# Fitting a minibinder to a SET domain-containing protein from Pontiella

A surface that sets acidic loops beside exposed aromatic and aliphatic side chains poses a chemical problem: its partner must accommodate both charge and nonpolar surface within a small space. The target here, a SET domain-containing protein from Pontiella, offered such a site to a 69-residue minibinder. All structures and changes in binding described below came from computation, not measurement.

Target sequence: MPNMHKLEVRDSRIHGKGVYAIEPIDKGAKIGTYHGHRTEEDDTYVLWVTDEDGVEYGVNGYTNLKFLNHSCEPNAEFDGEELHALRAIDPGDEITFHYGNLFVEWLESEK

Starting binder: QKKYFKLNLPDDERVERFLNSPKVREALEIIREAGYEVRFKFSGGMSEPELFMQQRKILRKAGKILKSR

The predicted pose of the binder on its target:
């Protein structure tokens, strides 16, 4: 199978570990899929997905994508379980997405 | 038959503020009333996103219990 975009997990300037591009990724490209176990129970690495009928389910991730960090100006976005580049990503860039407004509110309240 | 609800918490001063938060206290009470034994694991170096995810876990569990009543 051809490699999807090559990624690596490194220590992050943002938090703990982070996911980094090791090759160029074009704007709009599919970076990868958030593989995991479907769940109705929350946990640290659960990605919550809303399907087209508005029904929510969780994916408890076990691959490198579980280390994705938050940014208020991210370079990637989930469409369901698929991660896509919002703009061109250079090798060595950390890949980030937006964790949601509740997390932003949490950060503001902890100041 | 015991039911367990596990939480990962930091091993620093944030634990007291987190557990004393009215939202967290109320949600944990709901969880215990539903028959869960709440279990804590303490970890060093826990980040703010990781702690937030623990609050999210608590609030989502309590909400699910309330909806099932």
């Amino acid at each position: 199978m051809p490699n999807m975009h090559k990624l690596e997990v490194r220590d992050s300037r943002i938090h703990g570990k982070g996911v980094y591009a090791i090759e160029p990724i074009d704007k709009g490209a599919k970076i990868g899929t958030y593989h995991g176990h479907r769940t109705e129970e929350d946990d640290t690495y659960v990605l919550w997905v809303t399907d087209e009928d508005g029904v929510e389910y969780g994916v408890n991730g076990y691959t490198n994508l579980k280390f994705l960090n938050h940014s208020c100006e991210p370079n990637a976005e989930f469409d369901g379980e698929e991660l896509h580049a919002l703009r061109a990503i250079d090798p060595g860039d950390e890949i980030t997405f937006h964790y949601g407004n509740l997390f932003v509110e949490w950060l503001e309240s902890e100041k | 038959q015991k039911k367990y609800f596990k939480l990962n918490l930091p091993d620093d001063e944030r634990v007291e503020r987190f557990l004393n938060s009215p939202k967290v206290r109320e949600a944990l009470e709901i969880i215990r009333e539903a028959g869960y034994e709440v279990r804590f694991k303490f970890s060093g170096g826990m980040s703010e996103p990781e702690l937030f995810m623990q609050q999210r876990k608590i609030l989502r569990k309590a909400g699910k219990i309330l909806k099932s009543r």

The binder approached mainly through its third helix. The early part of that helix faced the target's His15 and a target helix bearing Leu102, Phe103, Trp106 and Glu110. The later part ran along the target's acidic loop, Glu40 to Asp43.

## Step 1: E48L

The binder's Glu48, in helix 3, hydrogen-bonded to the target's Trp106 but lay near the like charge of Glu110. When E48L was modeled, the complex was stabilized, and the change was kept.

Leu48 rested against the target's Trp106 and Leu107, although the binder's Phe18 and Gln55 stopped packing against that tryptophan. Relief of charge repulsion, together with new nonpolar contact, probably outweighed the lost hydrogen bond.

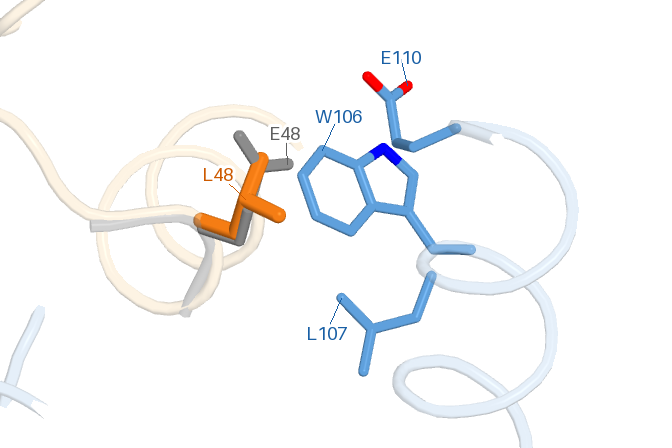
E48L beside the target's Trp106, Leu107 and Glu110, with the old side chain gray, the new one orange and target residues blue. These views use one predicted model apiece and draw its polar contacts as dashes; the text goes by what most predictions agree on, which may be fewer bonds.

## Step 2: L48M/F52R

The binder's Leu48 touched the target's Trp106 and Leu107, while Phe52, a turn along, nestled among Leu102, Phe103 and Trp106. Given L48M/F52R, the binder was predicted to bind far worse than the best design so far.

No reliable bound arrangement emerged. Forcing a charge into a hydrophobic cluster was a plausible cause, but the two changes were not separated.

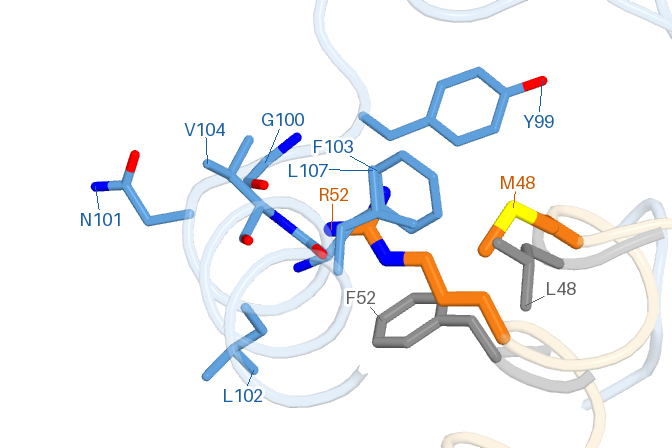
L48M/F52R laid onto the earlier design's pose, near target residues including Tyr99, Leu102, Phe103 and Leu107.

## Step 3: P49V

The binder's Pro49, early in helix 3, lay against the target's His15 and Phe103. Following P49V, the modeled complex was less stable, and the variant was set aside.

Valine kept the same partners, and the binder's Ser47 gained a hydrogen bond to His15, so the contacts did not explain the loss.

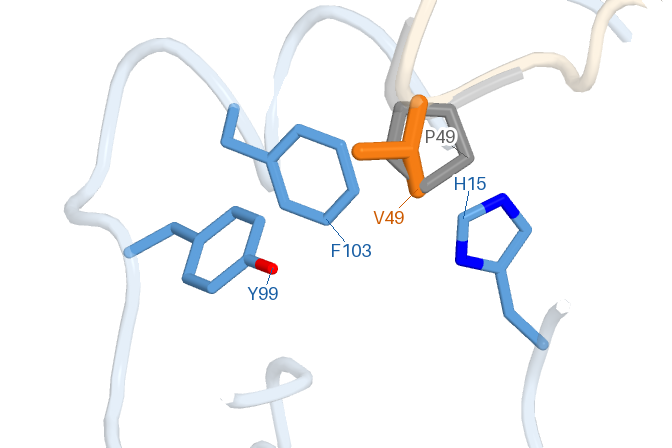
P49V with the target's His15, Tyr99 and Phe103.

## Step 4: P49V/Q55Y

This step paired the same replacement of Pro49 with a change at the binder's Gln55, then hydrogen-bonded to the target's Trp106. After P49V/Q55Y, the binder showed a predicted gain in affinity over the best design so far, and both changes were carried forward.

Val49 still met the target's His15 and Phe103, while Tyr55 covered Leu102 and Trp106. The binder's Phe18 returned to Trp106, though polar links to the target's Thr44 and Asp43 were lost. Since P49V alone had been unfavorable, the benefit likely came from tyrosine, whose broad ring suited the nonpolar surface. Q55Y was not tried with proline retained.

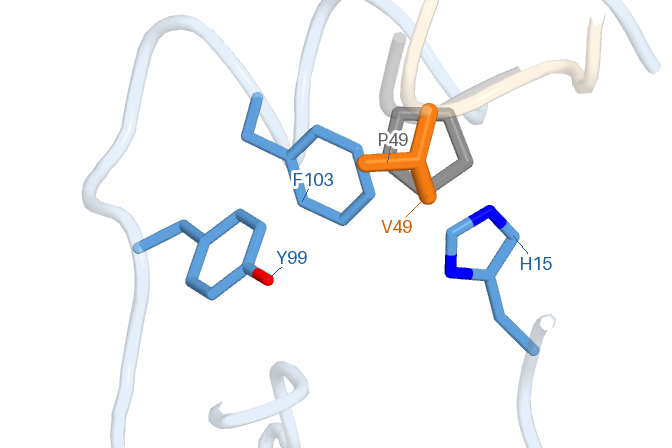
The P49V change of this pair, with the target's His15, Tyr99 and Phe103.

## Step 5: K61Y

Late in helix 3, the binder's Lys61 formed a salt bridge with the target's Glu41. The K61Y variant was predicted to be about as able to bind as the best design so far, and was not adopted.

Tyrosine found no lasting partner, and the binder's Lys64 also lost its bridge to Glu41. These ion pairs apparently contributed little, perhaps because water competed for them at the interface edge.

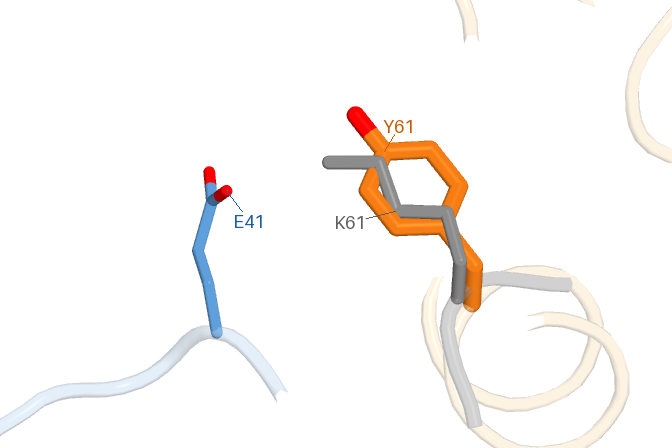
K61Y near the target's Glu41.

## Step 6: L59M

The binder's Leu59, in helix 3, leaned on the target's Leu102. When L59M was modeled, the complex was destabilized, so leucine stayed.

Methionine made no persistent contact with the target. Its flexible, unbranched chain probably fitted this spot less well than the compact fork of leucine.

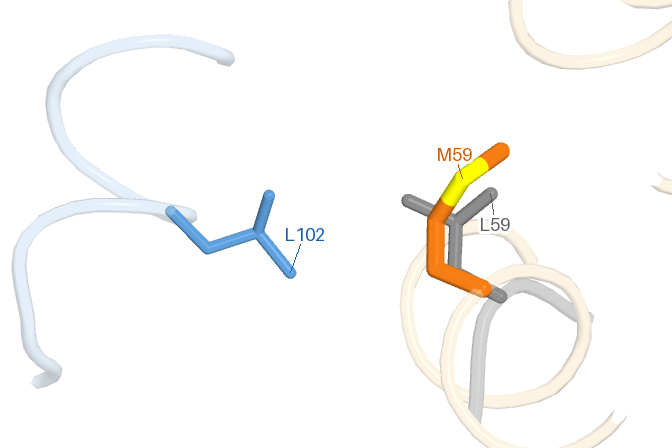
L59M near the target's Leu102.

## Step 7: R17L/F18A

From helix 1, the binder's Arg17 paired with the target's Glu110, and Phe18 touched Trp106. With R17L/F18A, the binder was expected to bind worse, and neither change was kept.

Both new side chains were out of steady contact with the target. Helix 1 thus seemed to give useful support, though the contributions of the salt bridge and the ring could not be distinguished.

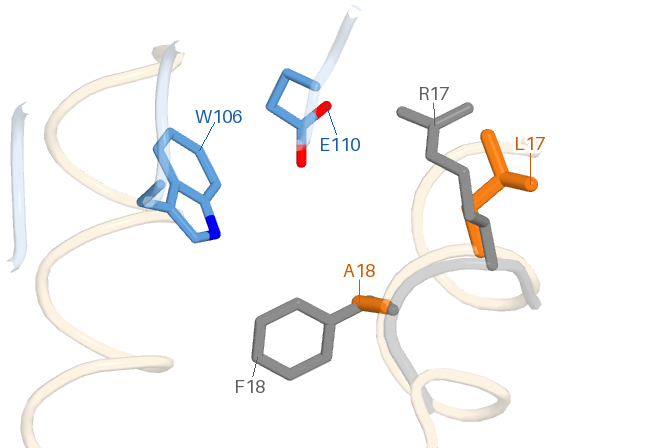
R17L/F18A with the target's Trp106 and Glu110.

## Step 8: R56K/K57N

Midway along helix 3, the binder's Arg56 formed a salt bridge with the target's Asp42, hydrogen-bonded to the backbone of Asp43 and Val46, and touched Leu102. Its neighbor Lys57 lay against Asp42 and made a backbone hydrogen bond with it. Following R56K/K57N, the complex was predicted to be far less stable, and the pair was rejected.

The variant could not be placed on the target with confidence. Lysine preserves arginine's charge but lacks its flat array of hydrogen-bond donors, which may have been essential here. Asparagine also removed a charge and tends to disfavor helices, so either change could have contributed.

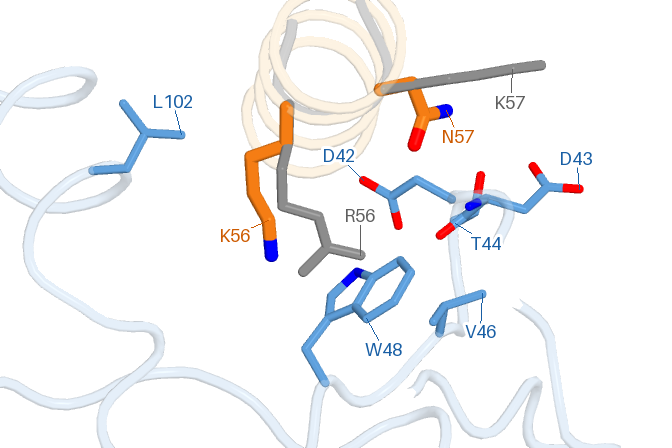
R56K/K57N laid onto the earlier design's pose, with the target's Asp42, Asp43, Thr44, Val46, Trp48 and Leu102.

## Step 9: M53F

The binder's Met53, in helix 3, sat against the target's loop residues Thr44 and Tyr99. After M53F, the binder showed a computed gain in affinity, and this variant became the best design so far.

Phenylalanine kept both partners, and the binder's Leu48 added a backbone hydrogen bond with the target's Trp106. A rigid ring probably filled the space beside Tyr99 more fully, with less flexibility to surrender on binding.

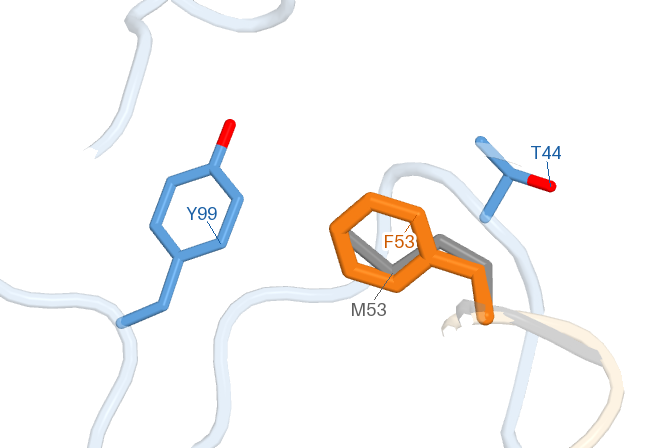
M53F with the target's Thr44 and Tyr99.

## Step 10: E29K

The binder's Glu29, in helix 2, had no regular contact with the target. The E29K variant was expected to bind about as well as the best design so far, and was not retained.

Lysine was likewise unengaged. Even against an acidic site, reversing a distant charge seemed to accomplish little.

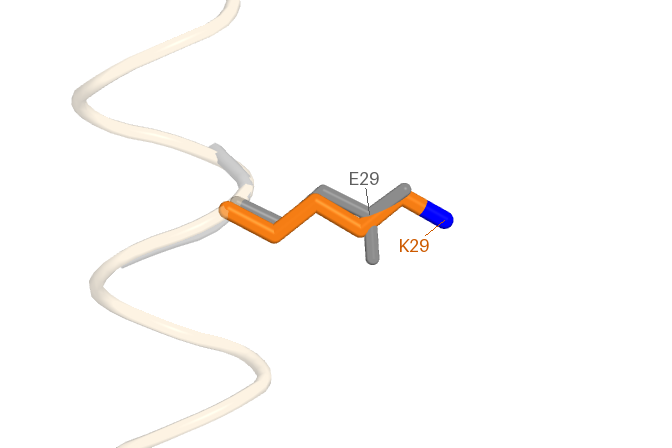
E29K, with no target residue near enough to be drawn.

## Step 11: K23R

The binder's Lys23, also in helix 2, lacked a steady target partner. When K23R was modeled, the stability of the complex was essentially unaffected, and lysine remained.

Arginine only grazed the target's Leu102 and Glu105, presumably too lightly to matter.

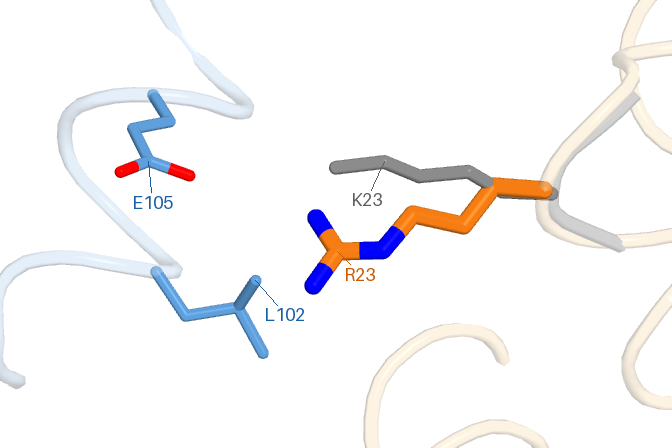
K23R with the target's Leu102 and Glu105.

## Step 12: Y55R/R60K

The binder's Tyr55 covered the target's Leu102 and Trp106. Further along helix 3, Arg60 contacted the target's Asp42 and Trp48 and formed a salt bridge with Glu56. Given Y55R/R60K, the binder was predicted to bind worse, and the pair was dropped.

Lys60 preserved its predecessor's contacts, but Arg55 reached only Trp106. The binder's Arg56 and Leu59 also parted from Leu102, and Leu48 no longer nestled against Trp106. This pointed toward the loss of tyrosine as the cause, although neither change was tested alone.

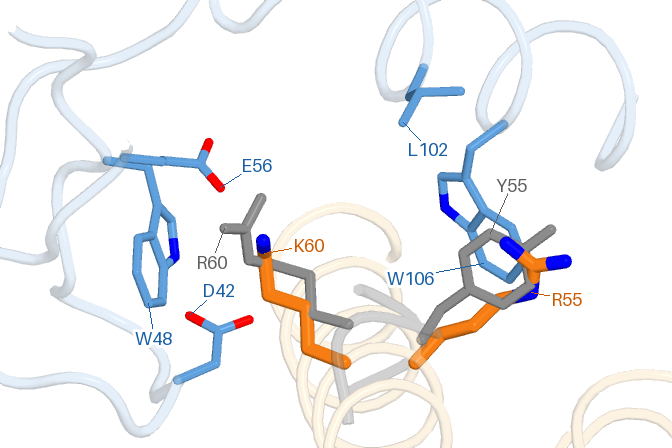
Y55R/R60K with the target's Asp42, Trp48, Glu56, Leu102 and Trp106.

## Step 13: S21K/K64L

The binder's Ser21, in a loop, made no sustained target contact, while Lys64 in helix 3 paired with the target's Glu41. Following S21K/K64L, the modeled complex was about equally stable, and neither change was adopted.

Lys21 reached the target's Trp106 and formed a salt bridge with Glu110, whereas Leu64 had no partner. The binder's Ile65 replaced Leu59 against the target's Leu102. Gains and losses may have canceled, or all may have been small.

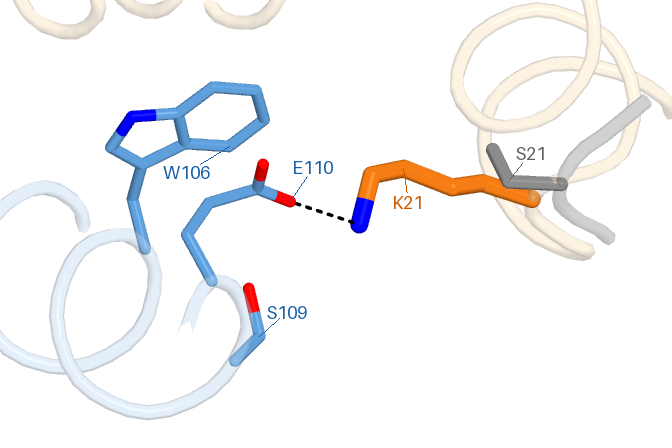
The S21K change of this pair, with the target's Trp106, Ser109 and Glu110.

## Step 14: E13P/K23R

Neither Glu13 in the binder's first helix nor Lys23 in its second held onto the target. After E13P/K23R, predicted affinity was roughly on a par with the best design so far, which stayed in place.

Pro13 remained clear of the interface, and Arg23 merely brushed the target's Leu102. Proline often disrupts helices but was apparently tolerated here, perhaps because it lay near the helix's beginning.

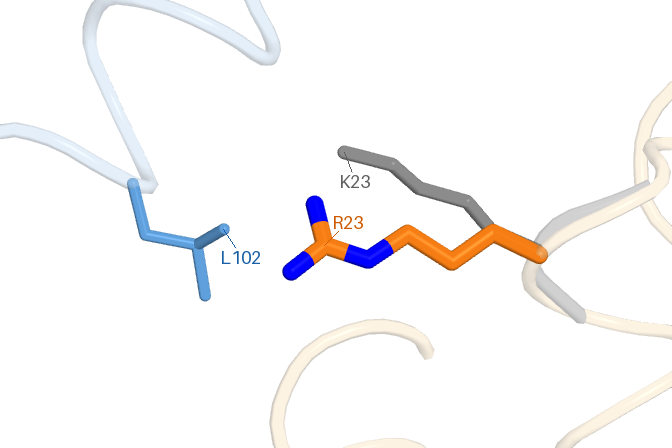
The K23R change of this pair, with the target's Leu102.

## Step 15: E50D

The binder's Glu50, in helix 3, just reached the target's His15. The E50D variant was predicted to be about as able to bind, and was not taken forward.

Aspartate kept the charge and the same faint contact, suggesting that side-chain length mattered little here.

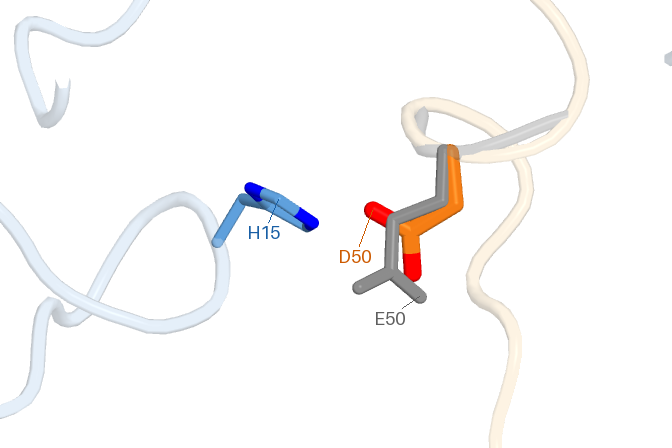
E50D near the target's His15.

## Step 16: L51N

The binder's Leu51, in helix 3, rested on the target's Trp106. When L51N was modeled, the complex was destabilized, so leucine was retained.

Asparagine still touched Trp106, but the binder's Phe18 no longer did. New contacts of the binder's Ser47 and Leu48 with the target's His15 and Leu107, respectively, did not compensate. A polar amide was probably a poorer cover for the indole ring than leucine.

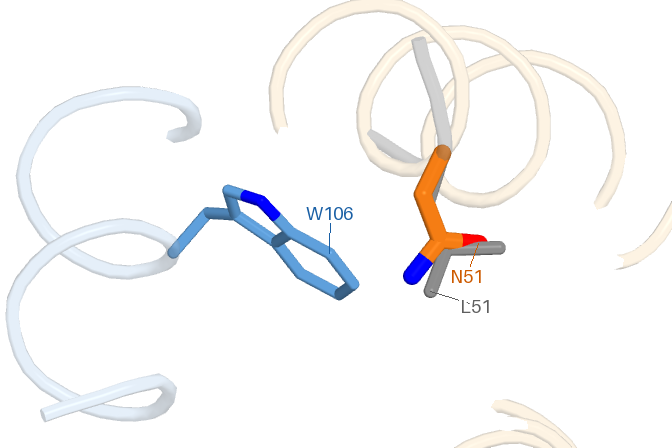
L51N with the target's Trp106.

## Step 17: F52Y

The binder's Phe52 lay among the target's Leu102, Phe103 and Trp106. With F52Y, the binder was expected to bind much as before, and phenylalanine was kept.

Tyrosine met the same residues. The ring appeared to be the useful feature, with the hydroxyl accommodated but adding nothing evident.

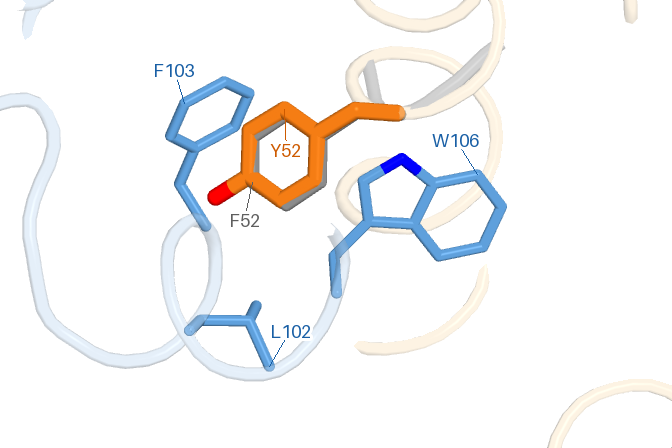
F52Y with the target's Leu102, Phe103 and Trp106.

## Step 18: F53R

The binder's Phe53 fitted against the target's Thr44 and Tyr99. Following F53R, the complex was predicted to be far less stable, and the change was rejected.

Arginine still touched Thr44 and hydrogen-bonded to its backbone and to Tyr99, while the binder's Leu48 exchanged its backbone hydrogen bond with the target's Trp106 for contact with Leu107. The new polar bonds probably could not repay the cost of stripping water from a charged group and losing nonpolar contact. This fitted the predicted order at the position: phenylalanine, then methionine, then arginine.

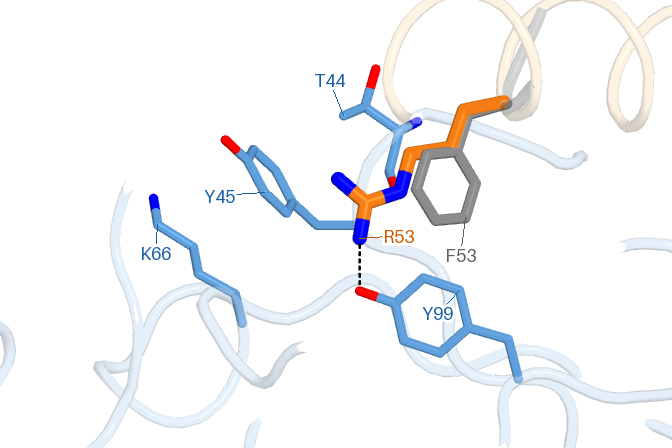
F53R with the target's Thr44, Tyr45, Lys66 and Tyr99.

## The resulting design

The best design overall came from step 9 and carried E48L/P49V/M53F/Q55Y. It was predicted to bind far better than the starting binder, and its interface was modeled with confidence.

Final binder: QKKYFKLNLPDDERVERFLNSPKVREALEIIREAGYEVRFKFSGGMSLVELFFQYRKILRKAGKILKSR

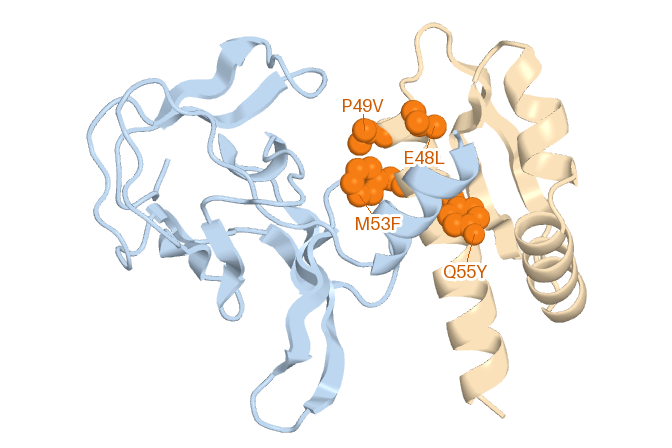
The whole final complex, with the target pale blue, the binder pale orange and side chains that differ from the start as orange spheres.

## What this target wants from a binder

The predictions favored broad nonpolar coverage of the target's Leu102, Phe103 and Trp106. On the binder, this meant leucines at 48, 51 and 59, phenylalanine or tyrosine at 52, and tyrosine at 55, with support from the Arg17 and Phe18 pair. Position 53 favored phenylalanine against the target's Thr44 and Tyr99. Val49 was carried along with Tyr55 and showed no benefit alone.

At the acidic loop, the predictions favored keeping the binder's Arg56 and Lys57 together on the target's Asp42, with arginine also bonding to the nearby backbone. Position 60 reached the target's Glu56 with either basic side chain, though lysine was tried only within a less favorable pair. The outer salt bridges to the target's Glu41 appeared dispensable, and the changes at binder positions 13, 23, 29 and 50 made little difference.

The models argued against an acid at binder position 48 near the target's Glu110, asparagine at 51, methionine at 59 and especially arginine at 53. Arginine at 52 or 55 was also suspect, although each was seen only alongside another change. Overall, they favored charge where the target offered a close network of polar partners, and well-fitting nonpolar side chains across its hydrophobic face.